Nanobody edits against excinuclease ABC subunit C

The target was excinuclease ABC subunit C from Bacteroidota, possibly a single domain of it: MEIGVYILYCRNERFYVGSTNDLERRIFSHQNGYVKATKNILPIKLVAFIPCSDLKSARQFEYKIKKMKSRKYTEQLVLEYAV

The starting nanobody, numbered sequentially along the chain, was: QVQLVESGGGLVQAGDSLRLSCAASGRLFSIFSYGWFRQALGKEREFVAVIIGLGGSTYYTDSVKGRFTISRDNAKNTVYLQMNSLKPEDTAVYYCARANWFEGSSSLEESEVDYWGQGTQVTVSS

The two are predicted to dock like this:
Amino acid sequence: MEIGVYILYCRNERFYVGSTNDLERRIFSHQNGYVKATKNILPIKLVAFIPCSDLKSARQFEYKIKKMKSRKYTEQLVLEYAV
Amino acid sequence: QVQLVESGGGLVQAGDSLRLSCAASGRLFSIFSYGWFRQALGKEREFVAVIIGLGGSTYYTDSVKGRFTISRDNAKNTVYLQMNSLKPEDTAVYYCARANWFEGSSSLEESEVDYWGQGTQVTVSS
Repeated sequence: MEIGVYILYCRNERFYVGSTNDLERRIFSHQNGYVKATKNILPIKLVAFIPCSDLKSARQFEYKIKKMKSRKYTEQLVLEYAV
Repeated sequence: QVQLVESGGGLVQAGDSLRLSCAASGRLFSIFSYGWFRQALGKEREFVAVIIGLGGSTYYTDSVKGRFTISRDNAKNTVYLQMNSLKPEDTAVYYCARANWFEGSSSLEESEVDYWGQGTQVTVSS
């Protein structure tokens, strides 16, 4: 199981940042329209993944990224952790 | 980034079988969808088969259904195309492709492909 922070690029040309303790299951949910935040902006592409040691660390980092409210910061993360 | 390297092409006779392989580099192989396209001399590249990441559904163009099988080995980061009962019209360069998203159709569109392999020639003589 892959634990960490993931970054999606969505149809509305915006990034979605999330955290998970099971990346495969979470991406499956997004792709099938089971996640309210992204179901109306499909298709989505997984553009970055930042591995974390546990879910708590992943949630803390997700919160930090969202609090920055900075597209430039998110783009830098995508360049560093591109998939 | 990601590299896709095809192998297994060659010259065979009608009725023979051939297995193509596509080795993919990079992480998270199981999440992405992979497909095969082919391009015969003087023709547009066409969809052959796709295997969907995270679900494993497979889809084929009509002309290969029942003869070709796409599969994947997540431990080896490799996609396969088993081609049975080969016909001269199967002659083409075969390309491996990765897609980050599949739009829910019965085929993979080239606009959905983010990485292409170099291609491997398959020639089927009469």

All structures and binding outcomes here are computed predictions, with no measured affinities behind them.

Step 1. The edits were R27Q in CDR1, L54E in CDR2 and N100I in CDR3. R27 formed a salt bridge with target E2, and L54 rested against target E24, I27 and F28. N100 touched target K45 and hydrogen-bonded to the L46 backbone. Computed binding went down sharply, and no reliable complex emerged. Possible causes were the lost charge at 27, an acid beside target E24, and an isoleucine side chain unable to hydrogen-bond.

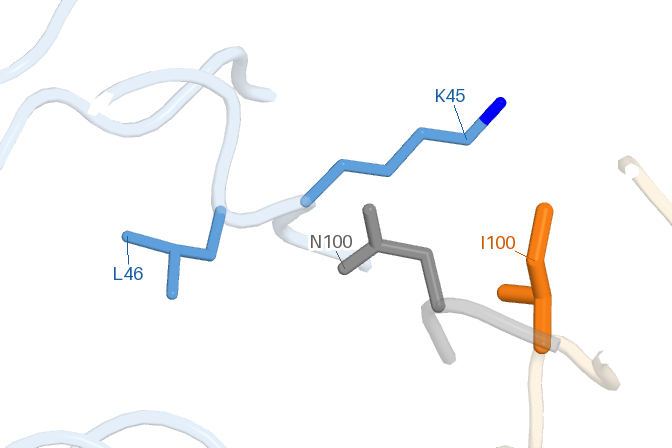
N100I overlaid on the earlier pose near target K45 and L46, with the old side chain gray, the new one orange and target residues blue. In every panel, a dashed line is a polar contact in that particular model; only those that persist from model to model count as bonds in the text.

Step 2. The starting design received R98T, N100R and Y115Q, all in CDR3. R98 and Y115 only grazed target V83, while N100 held the target's L46 backbone. Predicted binding was greatly reduced, and the binder could not be placed with confidence. A long, positive arginine may have fitted poorly beside target K45.

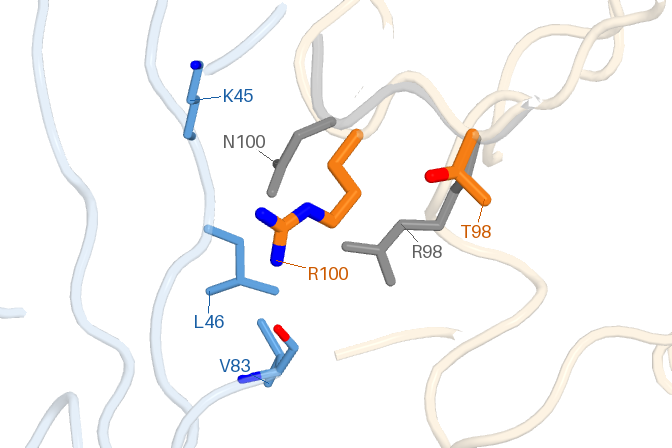
N100R and R98T overlaid on the earlier pose, with target K45, L46 and V83.

Step 3. L28D and Y115T replaced a CDR1 leucine lying against target E2, L23 and V83, and the tyrosine at the fringe of V83. The predicted effect was strongly negative, with no dependable docking. Aspartate probably suited neither the nonpolar patch nor the like charge of target E2.

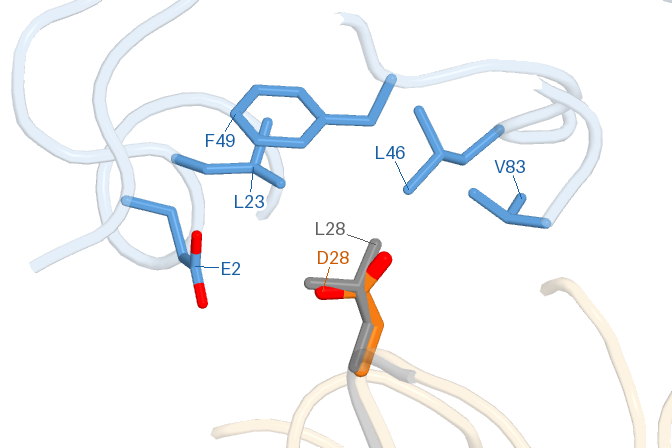
L28D overlaid on the earlier pose among target E2, L23, L46, F49 and V83.

Step 4. S30P and L54F both faced one target helix, where S30 hydrogen-bonded to E24 and L54 covered E24, I27 and F28. Computed binding fell far below the starting design's, and the binding mode became uncertain. Proline lacked the hydroxyl and could have distorted CDR1, while phenylalanine may have been too bulky.

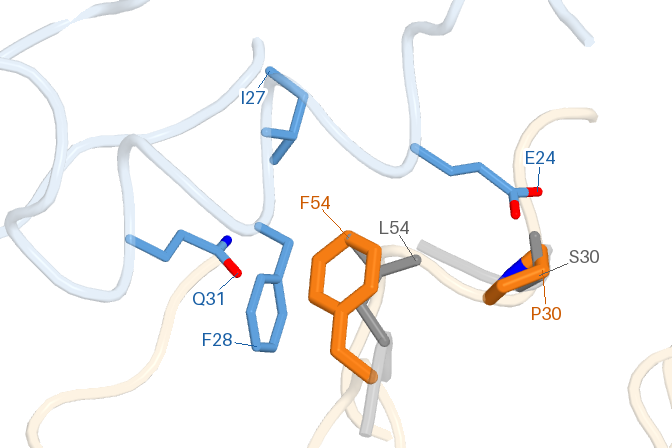
L54F and S30P beside target E24, I27, F28 and Q31.

Step 5. S30H, Y34M and L54I changed the same two helix-facing residues, plus a CDR1 tyrosine with no lasting target contact. Predicted binding was improved, and this variant became the current lead. Binder H30 hydrogen-bonded to target E2, I54 kept the leucine's contacts, and M34 made no steady ones. R27 traded its E2 salt bridge for hydrogen bonds to the backbone of target F49, Y81 and A82. Binder I31 left target L46, and E103 left target P43. The new anchoring of CDR1 plausibly outweighed those losses, though no single edit could be credited.

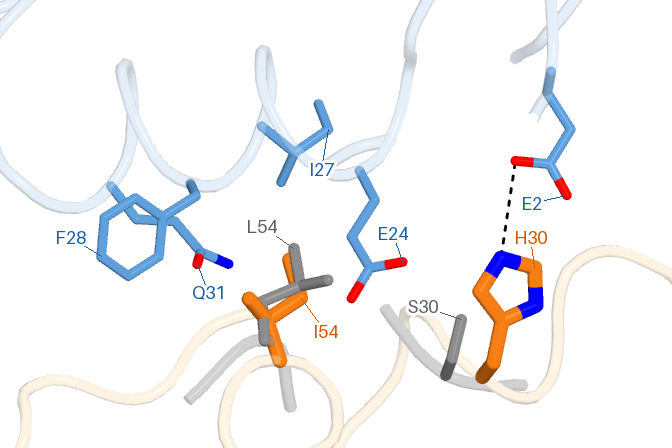
L54I and S30H with target E2, E24, I27, F28 and Q31.

Step 6. I31R, N100D and Y115D were made on the current lead. I31, in CDR1, leaned on target E24, N100 touched target K45 and L46 and bonded to the latter's backbone, and Y115 brushed V83. Predicted binding was heavily reduced, leaving no trustworthy complex. Although the new charges at 31 and 100 looked complementary to target E24 and K45, arginine may have crowded the site, and aspartate lacked asparagine's hydrogen-bond donor.

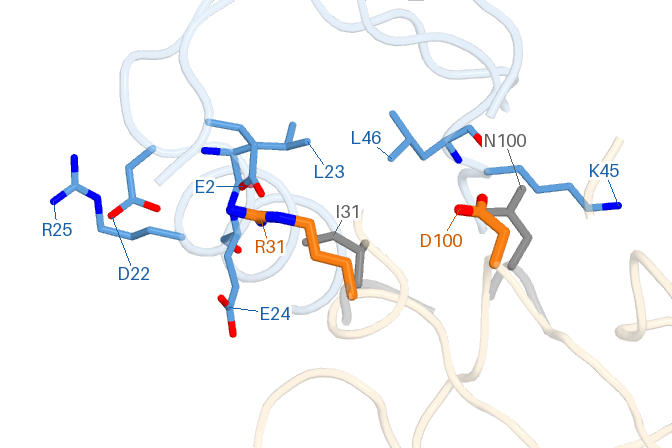
N100D and I31R overlaid on the earlier pose, with target L23, E24, K45 and L46.

Step 7. Next came H30T, W101V and S111Q. Binder H30 bonded to target E2. In CDR3, W101 lay against target Q31 and P43, and S111 had no persistent partner. Computed binding went down steeply. T30 bonded to target E24, as the original serine had, and neither V101 nor Q111 held the target. R27 lost its bonds to target Y81 and A82. Looser contact in both loops was a likely explanation.

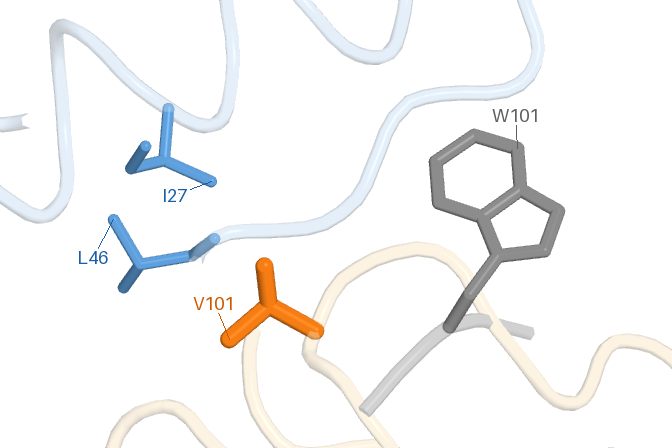
W101V near target I27 and L46, with the old binder overlaid on the new pose.

Step 8. I31L and W101P altered the isoleucine on target E24 and the tryptophan on target Q31 and P43. The predicted effect was positive, making this the current lead. L31 reached target L23 as well as E24. P101 packed against target L46, and its backbone hydrogen-bonded to target Q31. Binder F102 gained contact with target L8 and H30. Proline may have reshaped CDR3 so that the neighboring phenylalanine could settle in, though I31L could also have contributed.

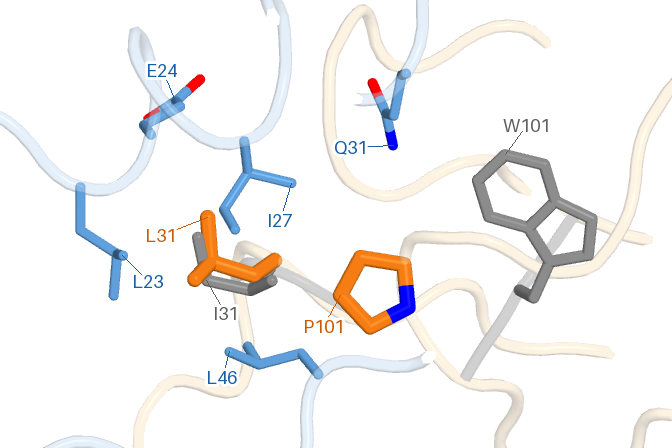
W101P and I31L with target L23, E24, I27, Q31 and L46, the old binder overlaid on the new pose.

Step 9. The edits were L31H, F32I and N100Q. L31 touched target L23 and E24, F32 in CDR1 touched target V83, and N100 sat at target K45 and L46. Computed binding dropped a long way, with no convincing placement. Histidine made a packing position more polar, isoleucine shortened the reach toward V83, and glutamine's extra carbon could have misaligned the bond to the L46 backbone.

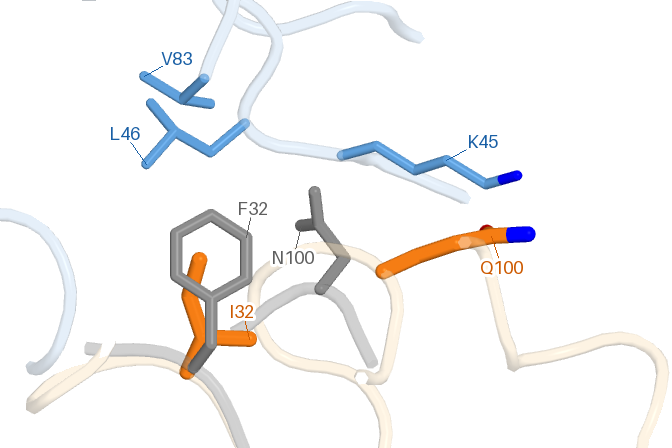
N100Q and F32I overlaid on the earlier pose near target K45, L46 and V83.

Step 10. L31I, P101L and F102Y were combined. L31 touched target L23 and E24, and P101 met target Q31 and L46. F102 lay among target L8, I27, H30, Q31, I44, K45 and L46. Computed binding went up, and the variant became the current lead. Y102 had no steady contact, but L101 now packed against target I27, I44, K45 and L46 and kept the backbone bond to Q31. I31 touched only target E24. Binder F32 gained target L46, N100 lost its packing there, and E103 reached target Q31. Leucine appeared to take over much of the phenylalanine's hydrophobic site, although the contacts did not show why that exchange was favorable.

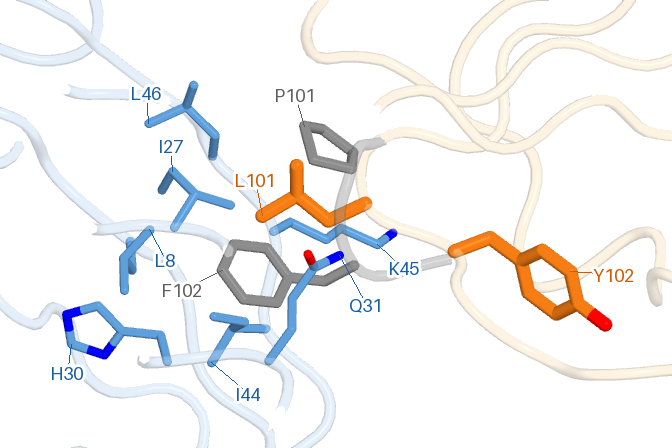
P101L and F102Y with target L8, I27, H30, Q31, I44, K45 and L46.

Step 11. L28V, R98M and E103Q were applied to the current lead. L28 nestled among target E2, L23, F49 and V83, R98 bonded to the V83 backbone, and E103 touched target Q31. The predicted effect was large and negative. V28 and M98 both lost hold of the target, while Q103 stayed on Q31. R27 lost its bonds to target F49 and A82, and a new salt bridge from binder D114 to target K45 did not compensate. Valine was probably too short, and methionine could not replace arginine's hydrogen bond.

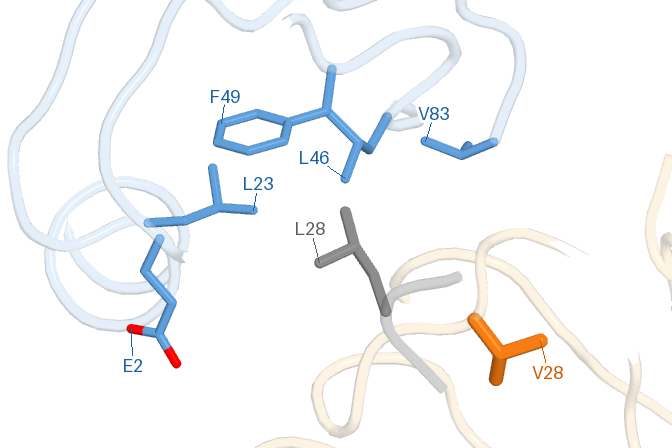
L28V with target E2, L23, L46, F49 and V83.

Step 12. I54K and L101E changed the residues covering target E24, I27 and F28, and target I27, I44, K45 and L46, respectively. Predicted binding was severely reduced, and the complex could not be modelled reliably. Burying charges on these largely nonpolar surfaces probably cost more than pairing with target E24 or K45 could return.

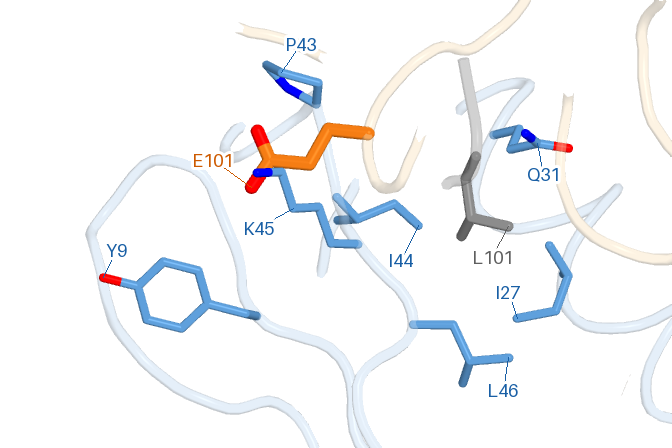
L101E overlaid on the earlier pose, with target I27, Q31, I44, K45 and L46.

Step 13. L28W, I54F and L101D replaced the aliphatic side chains at target L23 and F49, at the helix bearing F28, and at I27 and L46, respectively. Computed binding went down drastically, with no settled orientation. The rings may have overfilled their sites, and aspartate would have carried charge into a hydrophobic one.

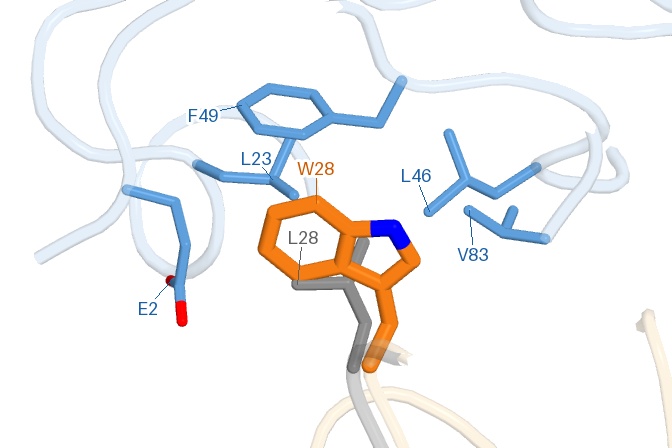
L28W overlaid on the earlier pose among target E2, L23, L46, F49 and V83.

Step 14. F32Y added a hydroxyl to the ring touching target L46 and V83, and I54W enlarged the side chain on target E24, I27 and F28. The predicted effect was strongly negative, and the docking was uncertain. A buried hydroxyl, excess bulk against the helix, or both could have been responsible.

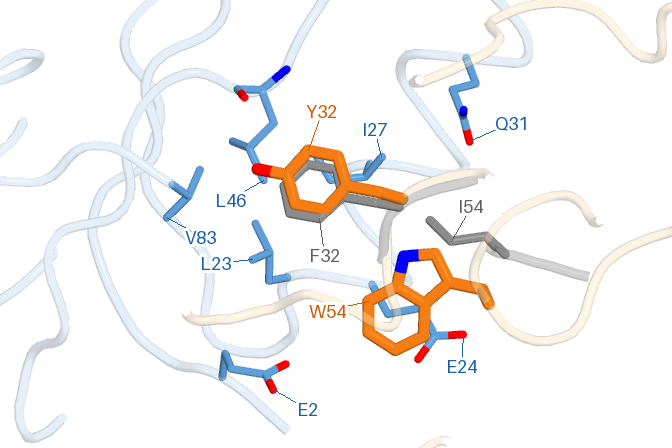
I54W and F32Y overlaid on the earlier pose, with target E24, I27, L46 and V83.

Step 15. R27T, L28Y and I31V all fell in CDR1. R27 bonded to the backbone of target F49, Y81 and A82, L28 filled the patch by target L23, F49 and V83, and I31 touched target E24. Predicted binding was much reduced, and no credible arrangement was found. Threonine was probably too short for arginine's bonds, and tyrosine too large for the leucine's site.

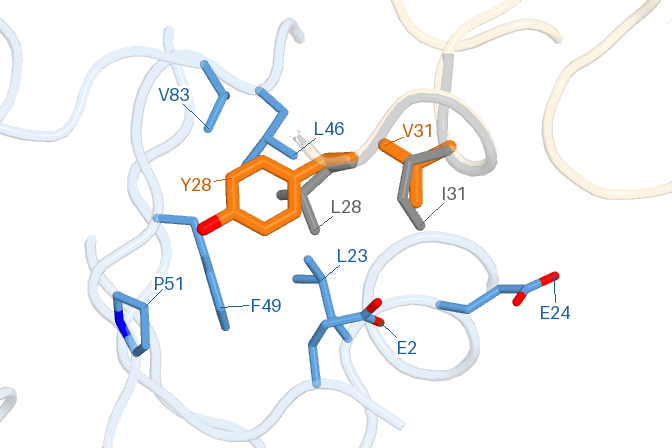
L28Y and I31V overlaid on the earlier pose, with target E2, L23, E24, F49 and V83.

Step 16. R27N, F32W and Y115E changed the arginine holding target F49, Y81 and A82, the ring on target L46 and V83, and the tyrosine skimming V83. Computed binding fell sharply, without a well-defined complex. Asparagine could donate hydrogen bonds but likely lacked the reach, and tryptophan may have been too wide.

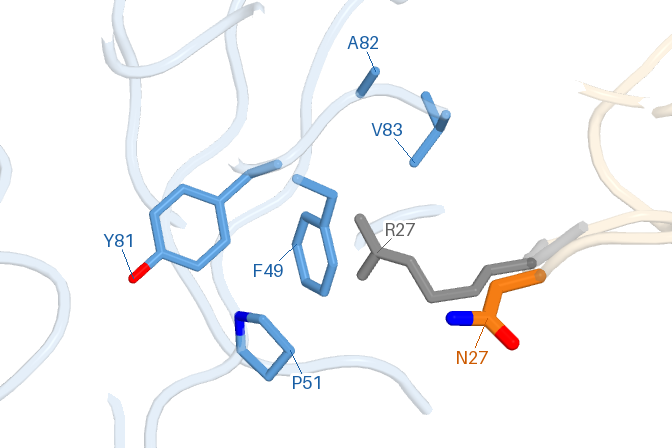
R27N overlaid on the earlier pose near target F49, P51, Y81, A82 and V83.

Step 17. L28V, I31R and N100Q revisited the leucine by target L23 and F49, the isoleucine on target E24, and the asparagine bonded to the target's L46 backbone. The predicted effect was again very negative, and the binder's position was unresolved. Each edit had appeared in an earlier losing combination, which suggested tight limits on side-chain length without isolating a cause.

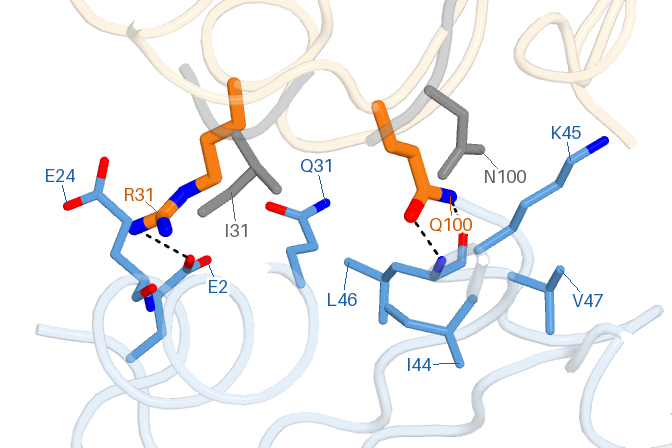
N100Q and I31R overlaid on the earlier pose, with target E2, E24, K45 and L46.

Step 18. The edits were I31R, L101I and E103S. I31 touched target E24, L101 lay among target I27, I44, K45 and L46, and E103 touched target Q31. Predicted binding was greatly reduced, with no reliable bound structure. Arginine was a recurring suspect, but isoleucine's branching close to the backbone may also have spoiled the fit at 101.

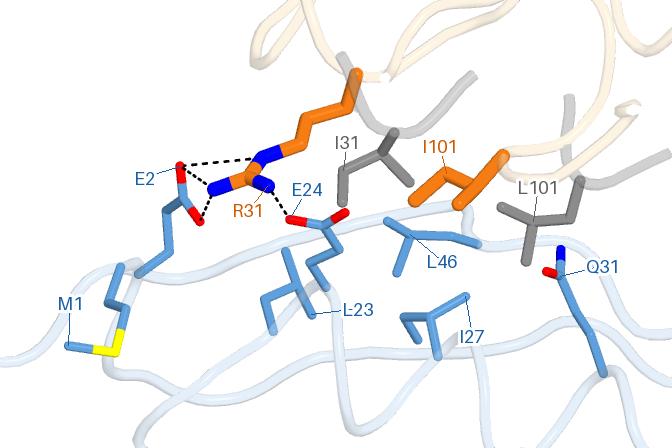
L101I and I31R overlaid on the earlier pose, with target L23, E24, I27, Q31 and L46.

The best design overall came from step 10 and differed from the start by S30H, Y34M, L54I, W101L and F102Y. Its predicted binding was greatly improved over the start, and its interface was modelled with confidence.

Its sequence was: QVQLVESGGGLVQAGDSLRLSCAASGRLFHIFSMGWFRQALGKEREFVAVIIGIGGSTYYTDSVKGRFTISRDNAKNTVYLQMNSLKPEDTAVYYCARANLYEGSSSLEESEVDYWGQGTQVTVSS

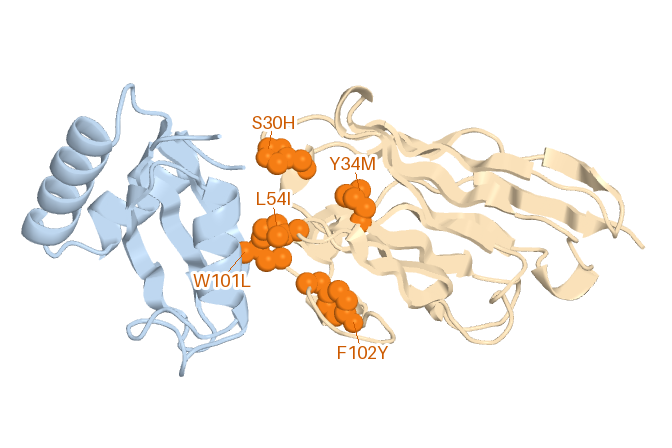
The whole final complex, with the target pale blue, the binder pale orange and side chains that differ from the start as orange spheres.

The predictions favored medium-sized nonpolar side chains on the target's hydrophobic patches. These were binder L28 against target L23, F49 and V83, F32 against L46 and V83, I54 against the helix at I27 and F28, and L101 between I27 and the I44–L46 strand. Isoleucine or leucine suited binder position 31, beside target E24.

Around that packing, the predictions favored well-placed hydrogen bonds, mostly to the target's backbone. Binder R27 reached target F49, Y81 and A82, R98 reached V83, and N100 reached L46. Binder H30 bonded to the target's E2, and the backbone at 101 to its Q31.

The predictions disfavored charges at binder positions 28, 31, 54 and 101, aromatic rings at 28 or 54, and a shorter side chain at 28. Every variant that replaced R27, F32, R98 or N100 also fared poorly. Because edits always came in groups, these preferences remained inferences from recurring patterns.